# Side-chain requirements of a nanobody interface with ribonuclease P protein component 2

The starting design was a 117-residue nanobody (VHH) that could not be placed reliably on its target, ribonuclease P protein component 2 from Methanosarcinales. All structures and binding effects described here were predicted by computation, not measured.

Target sequence: MKILPPTLREKKRYLTVEIMKDGRINRDRFLRALQDSIKDLFGDVGLSETGLRLLHFDGTRAVVRCTPKMVWAVRAGIATITQIDGVKVSVRVIGIGGTVRSVMEKYVETGSENMSLQLLK

Starting nanobody sequence: QLQLVESGGGLVQAGGSLRLSCTASGSADQMGWFRQGPGKEREFVASIYPSYGKIGYVDSVKGRFTISRDNAKNTLYLQMNSLKSEDTAVYYCAAVTYGDDSYTIHWGKGTRVTVSS

Co-folded model of the target and the binder:
């Protein structure tokens, strides 16, 4: 009997978002705003099906994880965010990948001259 | 767990030079240098991203410091020229390793640099 290949396990997708803002927002407020946006569009079940997890937040870039089938829902939730706790924001997806490495290296670090500081916070 | 060991710190006159080394016990996906001056928070100094070749510096060291790496030795260097008293700090090597669903930041113990006027 053969062991099932790893490719039968659920795969994940990682989205890198760029956050443009006129004030300060913290990690928890960003995560809540995204969760609320997805819930408003797709309900509690829709949010749950995303498997959403915030893996990186440095104030100008974030990396979120979701299931491959729900990438479209997370993108929609991101696109509808216009403010977080009264701070005007513009949030857009700048990259998608299958590993944390690929999105951090390609999209988080190329967006800032001081990207290593962003990785450490 | 990845181990990082810094060396090359010491006392140097203003205008002088030092080269810091950081030897890693294994491969790292990113490496860099941070420093913490007396009474200050740890701050970014320089980084190298081998997978896409980008090097970054904090503005205050641009043109004076050069980061480099010897892949065969798993060793990161920081060449520090034209040193100033404000460069006095403990210098830390840092490295990033990626997992499937996470990343980990590893720190060295630091090497002290004192720049005398």
């Amino acid at each position: 009997m053969k062991i099932l290949p790893p490719t039968l396990r659920e795969k994940k997708r990682y989205l890198t978002v760029e956050i443009m803002k006129d004030g300060r927002i913290n990690r928890d407020r960003f995560l809540r705003a995204l969760q609320d946006s997805i819930k408003d569009l797709f309900g509690d079940v829709g949010l749950s099906e995303t498997g959403l997890r915030l893996l990186h937040f440095d104030g100008t870039r974030a990396v979120v994880r979701c299931t491959p089938k729900m990438v479209w829902a997370v993108r929609a939730g991101i696109a509808t965010i216009t403010q977080i706790d009264g701070v005007k924001v513009s949030v857009r997806v700048i990259g998608i990948g299958g590993t944390v490495r690929s999105v951090m290296e390609k999209y988080v670090e190329t967006g800032s001259e001081n990207m290593s500081l962003q990785l450490l916070k | 767990q990845l181990q990082l060991v810094e060396s090359g710190g010491g006392l140097v006159q203003a205008g002088g030079s030092l080269r810091l080394s950081c030897t890693a016990s294994g491969s790292a996906d990113q490496m860099g240098w941070f420093r913490q001056g007396p009474g200050k928070e740890r701050e970014f100094v320089a980084s190298i991203y081998p997978s896409y070749g980008k090097i970054g510096y904090v503005d205050s060291v641009k043109g004076r410091f050069t980061i480099s790496r010897d892949n065969a030795k798993n060793t990161l260097y920081l060449q520090m020229n034209s040193l100033k008293s404000e460069d006095t700090a403990v210098y830390y090597c840092a490295a990033v390793t990626y997992g499937d669903d996470s990343y980990t930041i590893h720190w060295g113990k630091g090497t002290r640099v004192t720049v005398s006027s």

Residues are numbered sequentially along each chain, not by an antibody scheme. Every edit was made in the binder, and each mutant was built on and compared with the best design so far, called the reference.

## 1. Mutant S51Y/D101Y

Tyrosines replaced S51 and D101, whose contacts were unknown in the unplaced starting design. Predicted binding was reduced. The mutant also lacked a reliable pose, leaving no structural explanation, and both edits were dropped.

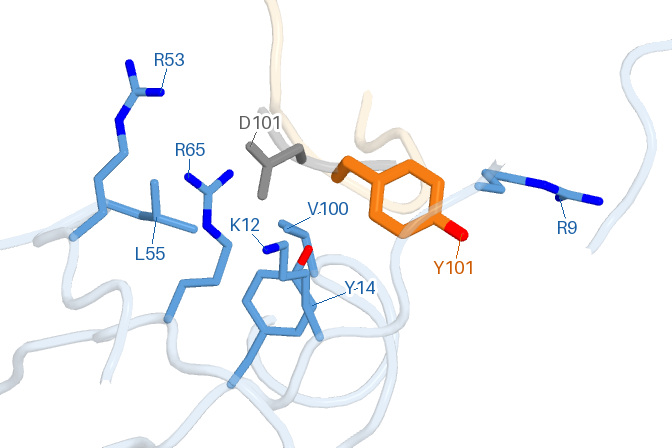
D101Y, with the old side chain gray, the new one orange and target residues, including K12, Y14 and R65, blue. Dashes in these pictures mark polar contacts in a single prediction; only those that persist from model to model count as bonds in the text.

## 2. Mutant Y52R

Y52, likewise without assignable contacts, became arginine. Predicted affinity was higher, and this mutant became the reference. The binder now took a defined pose, although R52 had no consistent partner. Its positive charge may have suited acidic target residues nearby.

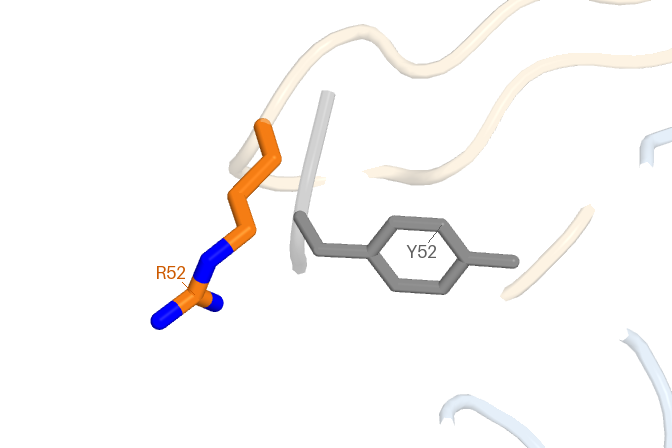
Y52R, with the old binder overlaid on the new pose and no target residue near enough to draw.

## 3. Mutant Q30L

Q30, which grazed target E109 and M115, was changed to leucine. Predicted binding was essentially unchanged, and the reference stood. Leucine only brushed target E109, S116 and L119, probably burying too little surface to matter.

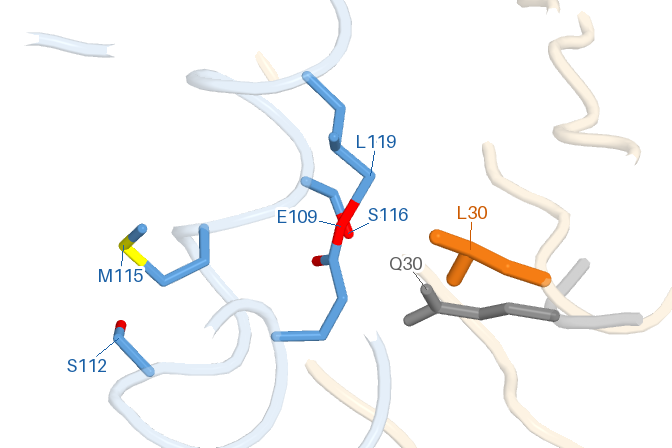
Q30L beside target E109, M115, S116 and L119.

## 4. Mutant G99L

Leucine replaced G99, which lay in faint contact with target V100. Computed binding went down, and the edit was discarded. No dependable pose remained, suggesting that this loop position needed glycine's small size or backbone freedom.

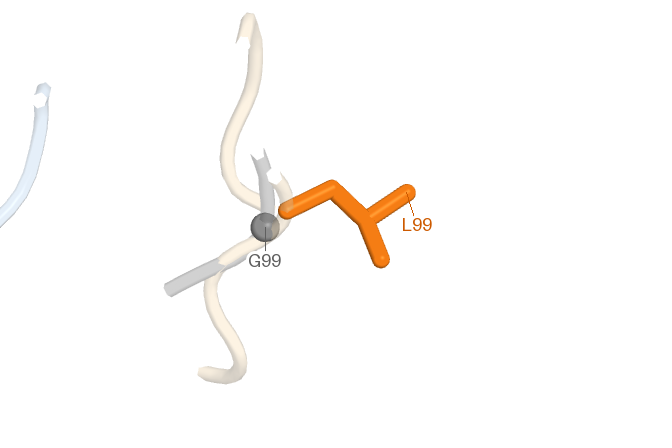
G99L, with no target residue within drawing range.

## 5. Mutant Q30E/Y49F/Y98F/D101E

Alongside the change at the loosely engaged Q30, two tyrosines lost their hydroxyls and an aspartate was lengthened. Y49 had rested on target E105 and E109, hydrogen-bonding to the latter, and Y98 on target V100, R101 and M104. D101 had formed salt bridges with target K12 and R65, hydrogen-bonded to Y14 and lain against L55.

Predicted affinity was lower, so the reference was kept. The pose became uncertain, possibly through lost hydroxyl interactions, but the edits could not be separated.

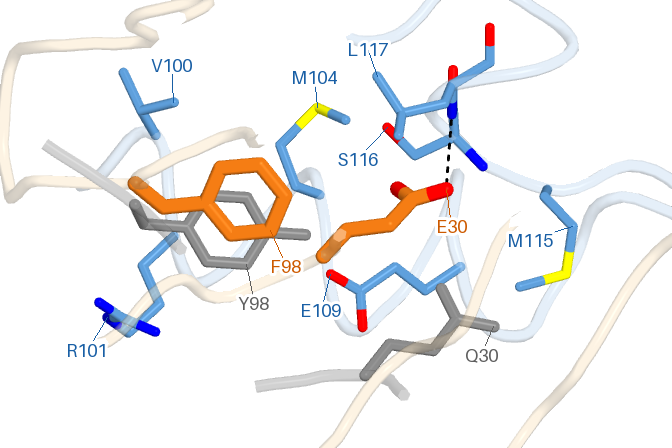
Y98F and Q30E with target V100, R101, M104, E109 and M115.

## 6. Mutant Y98R

Arginine replaced Y98, whose ring lay against target V100, R101 and M104. Computed binding fell sharply, and the edit was rejected. The binder could no longer be placed reliably. Arginine plausibly sacrificed aromatic packing while bringing a like charge toward target R101.

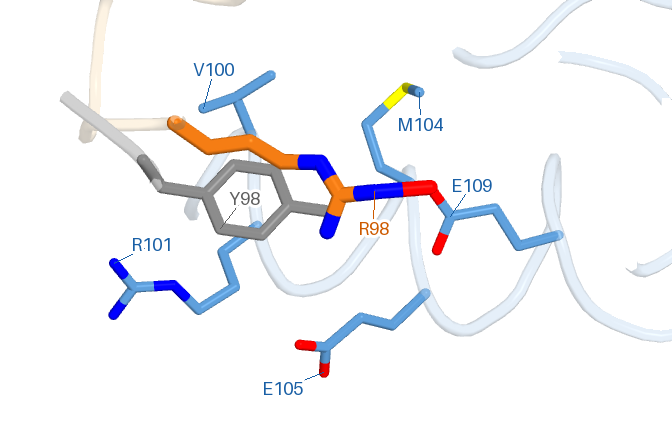
Y98R among target V100, R101, M104, E105 and E109.

## 7. Mutant Y98Q/D101I

These edits removed the Y98 ring from the target helix and the D101 carboxylate from target K12, Y14 and R65. Predicted binding was greatly reduced, and neither was retained. No clear pose emerged; lost packing and lost charge pairing may both have contributed.

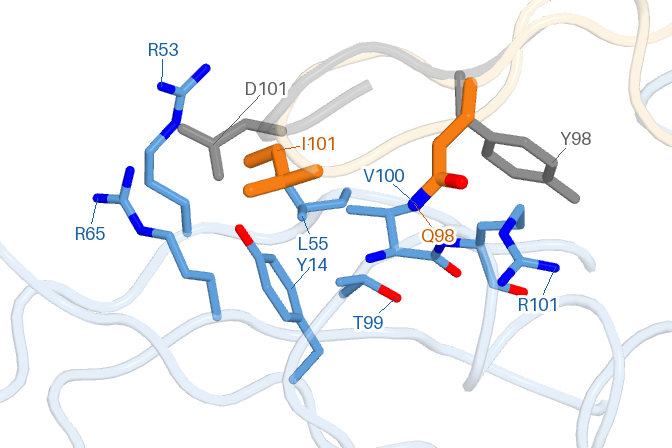
D101I and Y98Q overlaid on the earlier pose, with target Y14, R65, V100 and R101.

## 8. Mutant Q30R/S47Q

Longer side chains replaced Q30, which skimmed target E109 and M115, and S47, which just reached M115. Predicted affinity stayed about level, leaving the reference in place. R30 formed a salt bridge with target E109 and leaned on L119, while Q47 packed against target M115 and hydrogen-bonded to its backbone. The cost of desolvating and ordering flexible polar groups may have cancelled these gains.

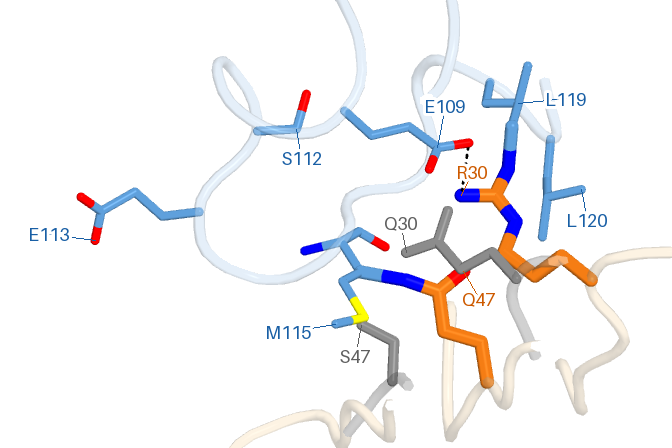
Q30R and S47Q near target E109, M115 and L119.

## 9. Mutant Y49H/G56Q/G99Y/Y103W

Of the residues edited here, Y49 hydrogen-bonded to target E109, G56 had no stable partner and G99 grazed target V100. Y103 hydrogen-bonded to target H56 and nestled against H56, M104 and L119. The combination was expected to reduce affinity severely and was set aside. It gave no reliable pose. Bulk at position 99 was one plausible cause, given G99L.

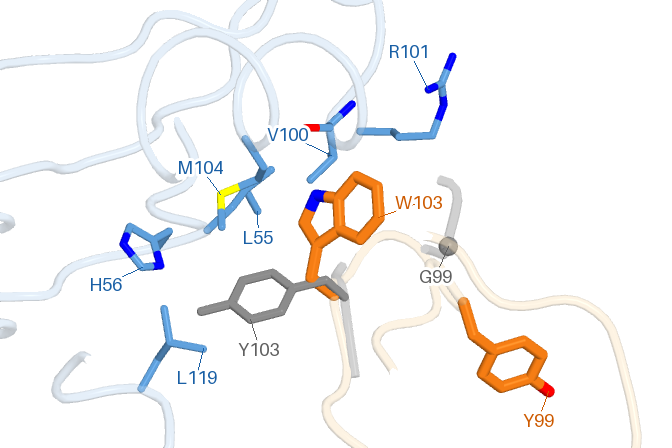
Y103W and G99Y superposed on the earlier pose, with target H56, V100, M104 and L119.

## 10. Mutant Y98F

Only the hydroxyl was removed from Y98, which packed against target V100, R101 and M104. Predicted affinity was lower, so tyrosine stayed. The pose lost definition, implying a role for the hydroxyl that those packing contacts did not explain.

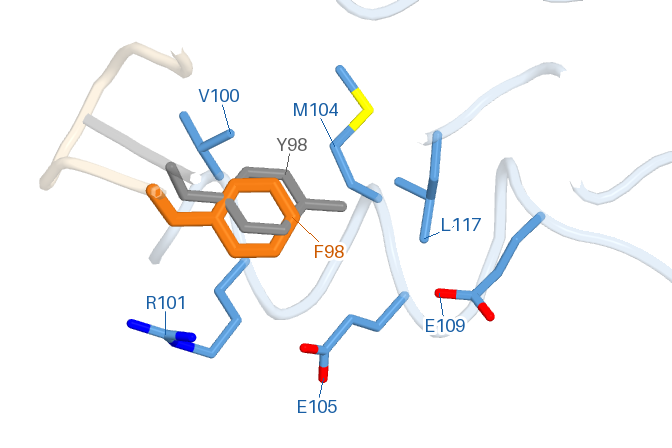
Y98F with target V100, R101, M104 and E109.

## 11. Mutant Q30W/D101E

Tryptophan replaced Q30, at the fringe of target E109 and M115, and glutamate replaced D101, the partner of target K12, Y14, L55 and R65. Computed binding went up markedly, making this the reference.

In a shifted pose, W30 packed against target M115 and L119, whereas E101 only skimmed target Y14, L55 and V100. Binder K54 gained hydrogen bonds to the target backbone at E109 and G111, and binder V96 met target M115, although some packing elsewhere was lost. Burial of the indole seemed the likelier cause, but this mutant did not isolate it.

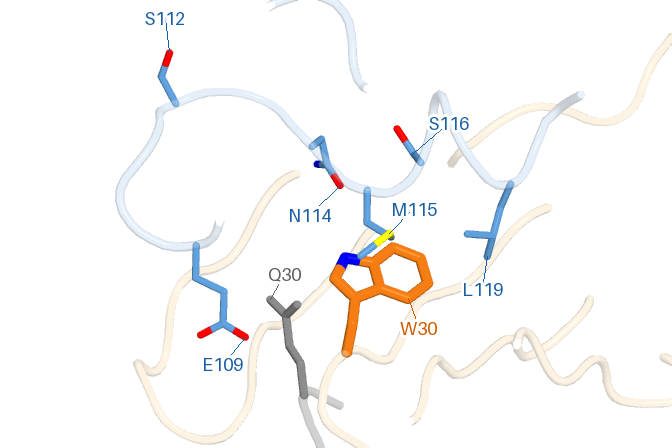
Q30W beside target E109, M115, S116 and L119.

## 12. Mutant D29E/E101M

D29, salt-bridged to target R101 but near the like-charged E105, was lengthened. E101, lightly touching target Y14, L55 and V100, became methionine. Predicted binding was strongly reduced, and the pair was dropped. No trustworthy pose remained. A disturbed salt bridge at binder position 29 or the lost charge at 101 could have been responsible.

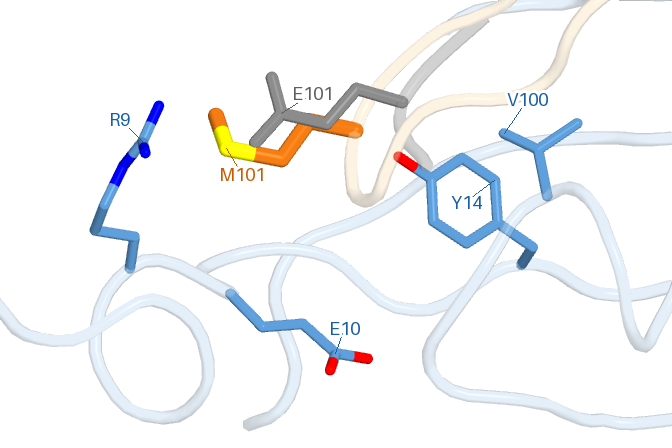
E101M near target R9, E10, Y14 and V100.

## 13. Mutant W30Q

W30, seated on target M115 and L119, was returned to glutamine. Predicted affinity was much lower, and the reference held. Q30 lay against target S116, and as the pose moved, binder F34 traded target S116 and L119 for L117. This single edit supported tryptophan as the source of the earlier gain, probably through hydrophobic packing.

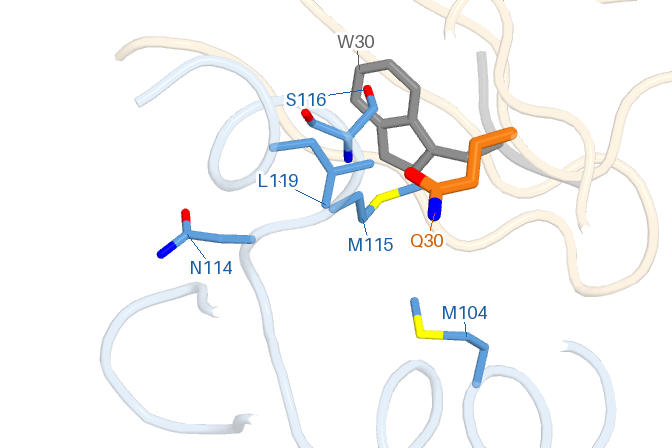
W30Q with target M115, S116 and L119.

## 14. Mutant W30M/S51K/E101D/I105D

Before these edits, W30 covered target M115 and L119, and I105 also rested on L119. S51 marginally contacted target E109, as E101 did target Y14, L55 and V100. Predicted binding was improved, and all four edits were carried forward.

The pose shifted again. M30 packed against target L117, K51 formed a salt bridge with target E105, D101 hydrogen-bonded to target Y14, and D105 brushed target L119 and K121. Binder Y98 also regained target V100. Adding a charge pair while keeping position 30 hydrophobic may have helped, though no edit could be credited alone.

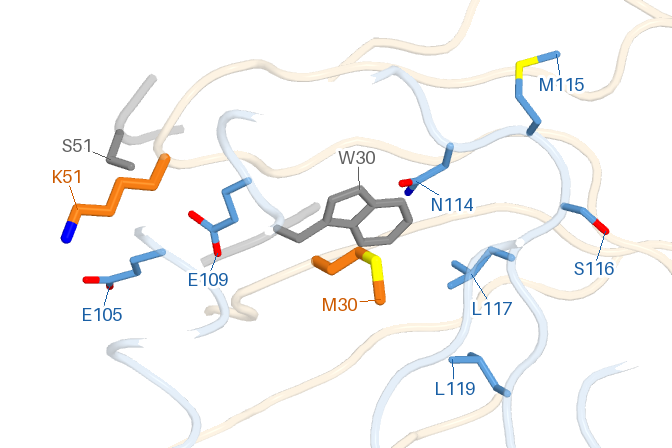
W30M and S51K with target E105, E109, M115, L117 and L119.

## 15. Mutant Y49D

Aspartate replaced Y49, which lay against target E109. Computed binding dropped steeply, and tyrosine was retained. D49 found no lasting contact, the pose moved, and binder K54 lost its hold on target V108 and E109. Repulsion from this acidic stretch was a likely cause.

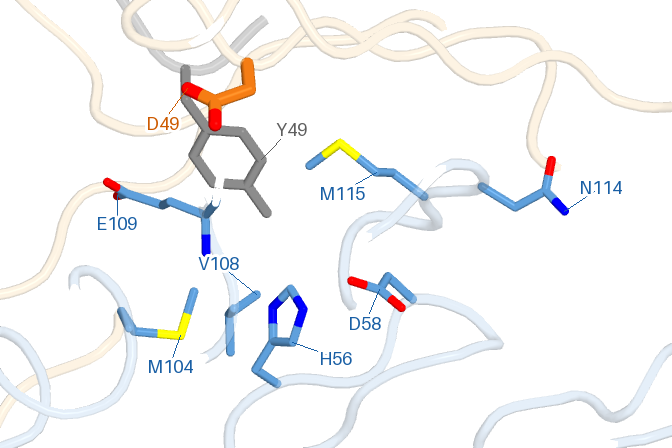
Y49D with target M104, V108, E109 and M115.

## 16. Mutant Y49N/K54T

Neutral polar residues replaced Y49, on target E109, and K54, which hydrogen-bonded to the target V108 backbone and lay along E109 and E113. Predicted affinity was about the same, and the reference was kept. Both new residues only grazed target E109, but binder R52 gained a hydrogen bond to the target E105 backbone. Unless K54T compensated, this suggested that Y49D had suffered more from its charge than from losing the ring.

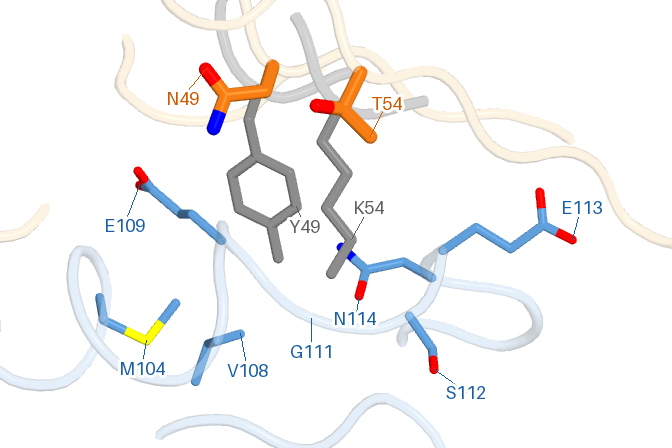
K54T and Y49N beside target V108, E109 and E113.

## The final design and the target's preferences

The best design was mutant 14, which differed from the start by Q30M/S51K/Y52R/I105D. Its predicted affinity was far higher than the starting design's, and its interface was modelled with confidence.

Final sequence: QLQLVESGGGLVQAGGSLRLSCTASGSADMMGWFRQGPGKEREFVASIYPKRGKIGYVDSVKGRFTISRDNAKNTLYLQMNSLKSEDTAVYYCAAVTYGDDSYTDHWGKGTRVTVSS

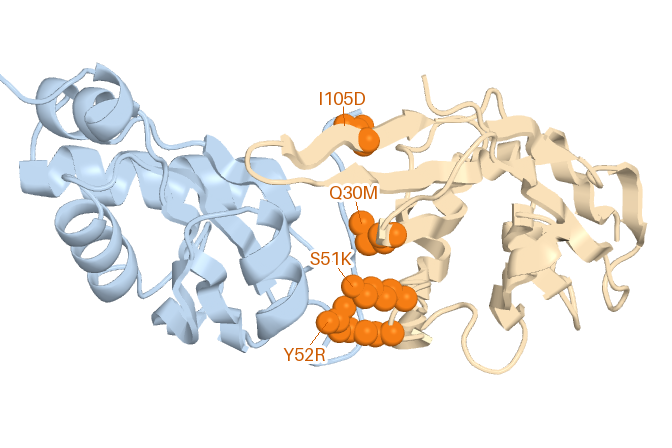
The final complex, with the target pale blue, the binder pale orange and side chains that differ from the start as orange spheres.

The predictions favored a binder loop, residues 98 to 103, fitted against the target helix bearing V100, R101 and M104. Position 98 preferred tyrosine, which packed there and, in the final model, hydrogen-bonded to target E109. Glycine suited position 99, whose backbone bonded to that of target R101. Binder Y103 engaged target H56, and every reference had an acid at 101, although neither position was edited alone.

Position 30 favored a large hydrophobic side chain facing the target loop from M115 to L119: tryptophan, or methionine alongside other edits, whereas leucine brought no gain. Binder F34, F44, V96 and W107 completed that patch. Charges were complementary, with binder D29, K51 and R52 paired with target R101, E105 and E109, respectively.

The predictions disfavored replacing binder Y98, adding bulk at 99 and placing an acid at 49. Additional polar contacts did not in themselves raise predicted affinity.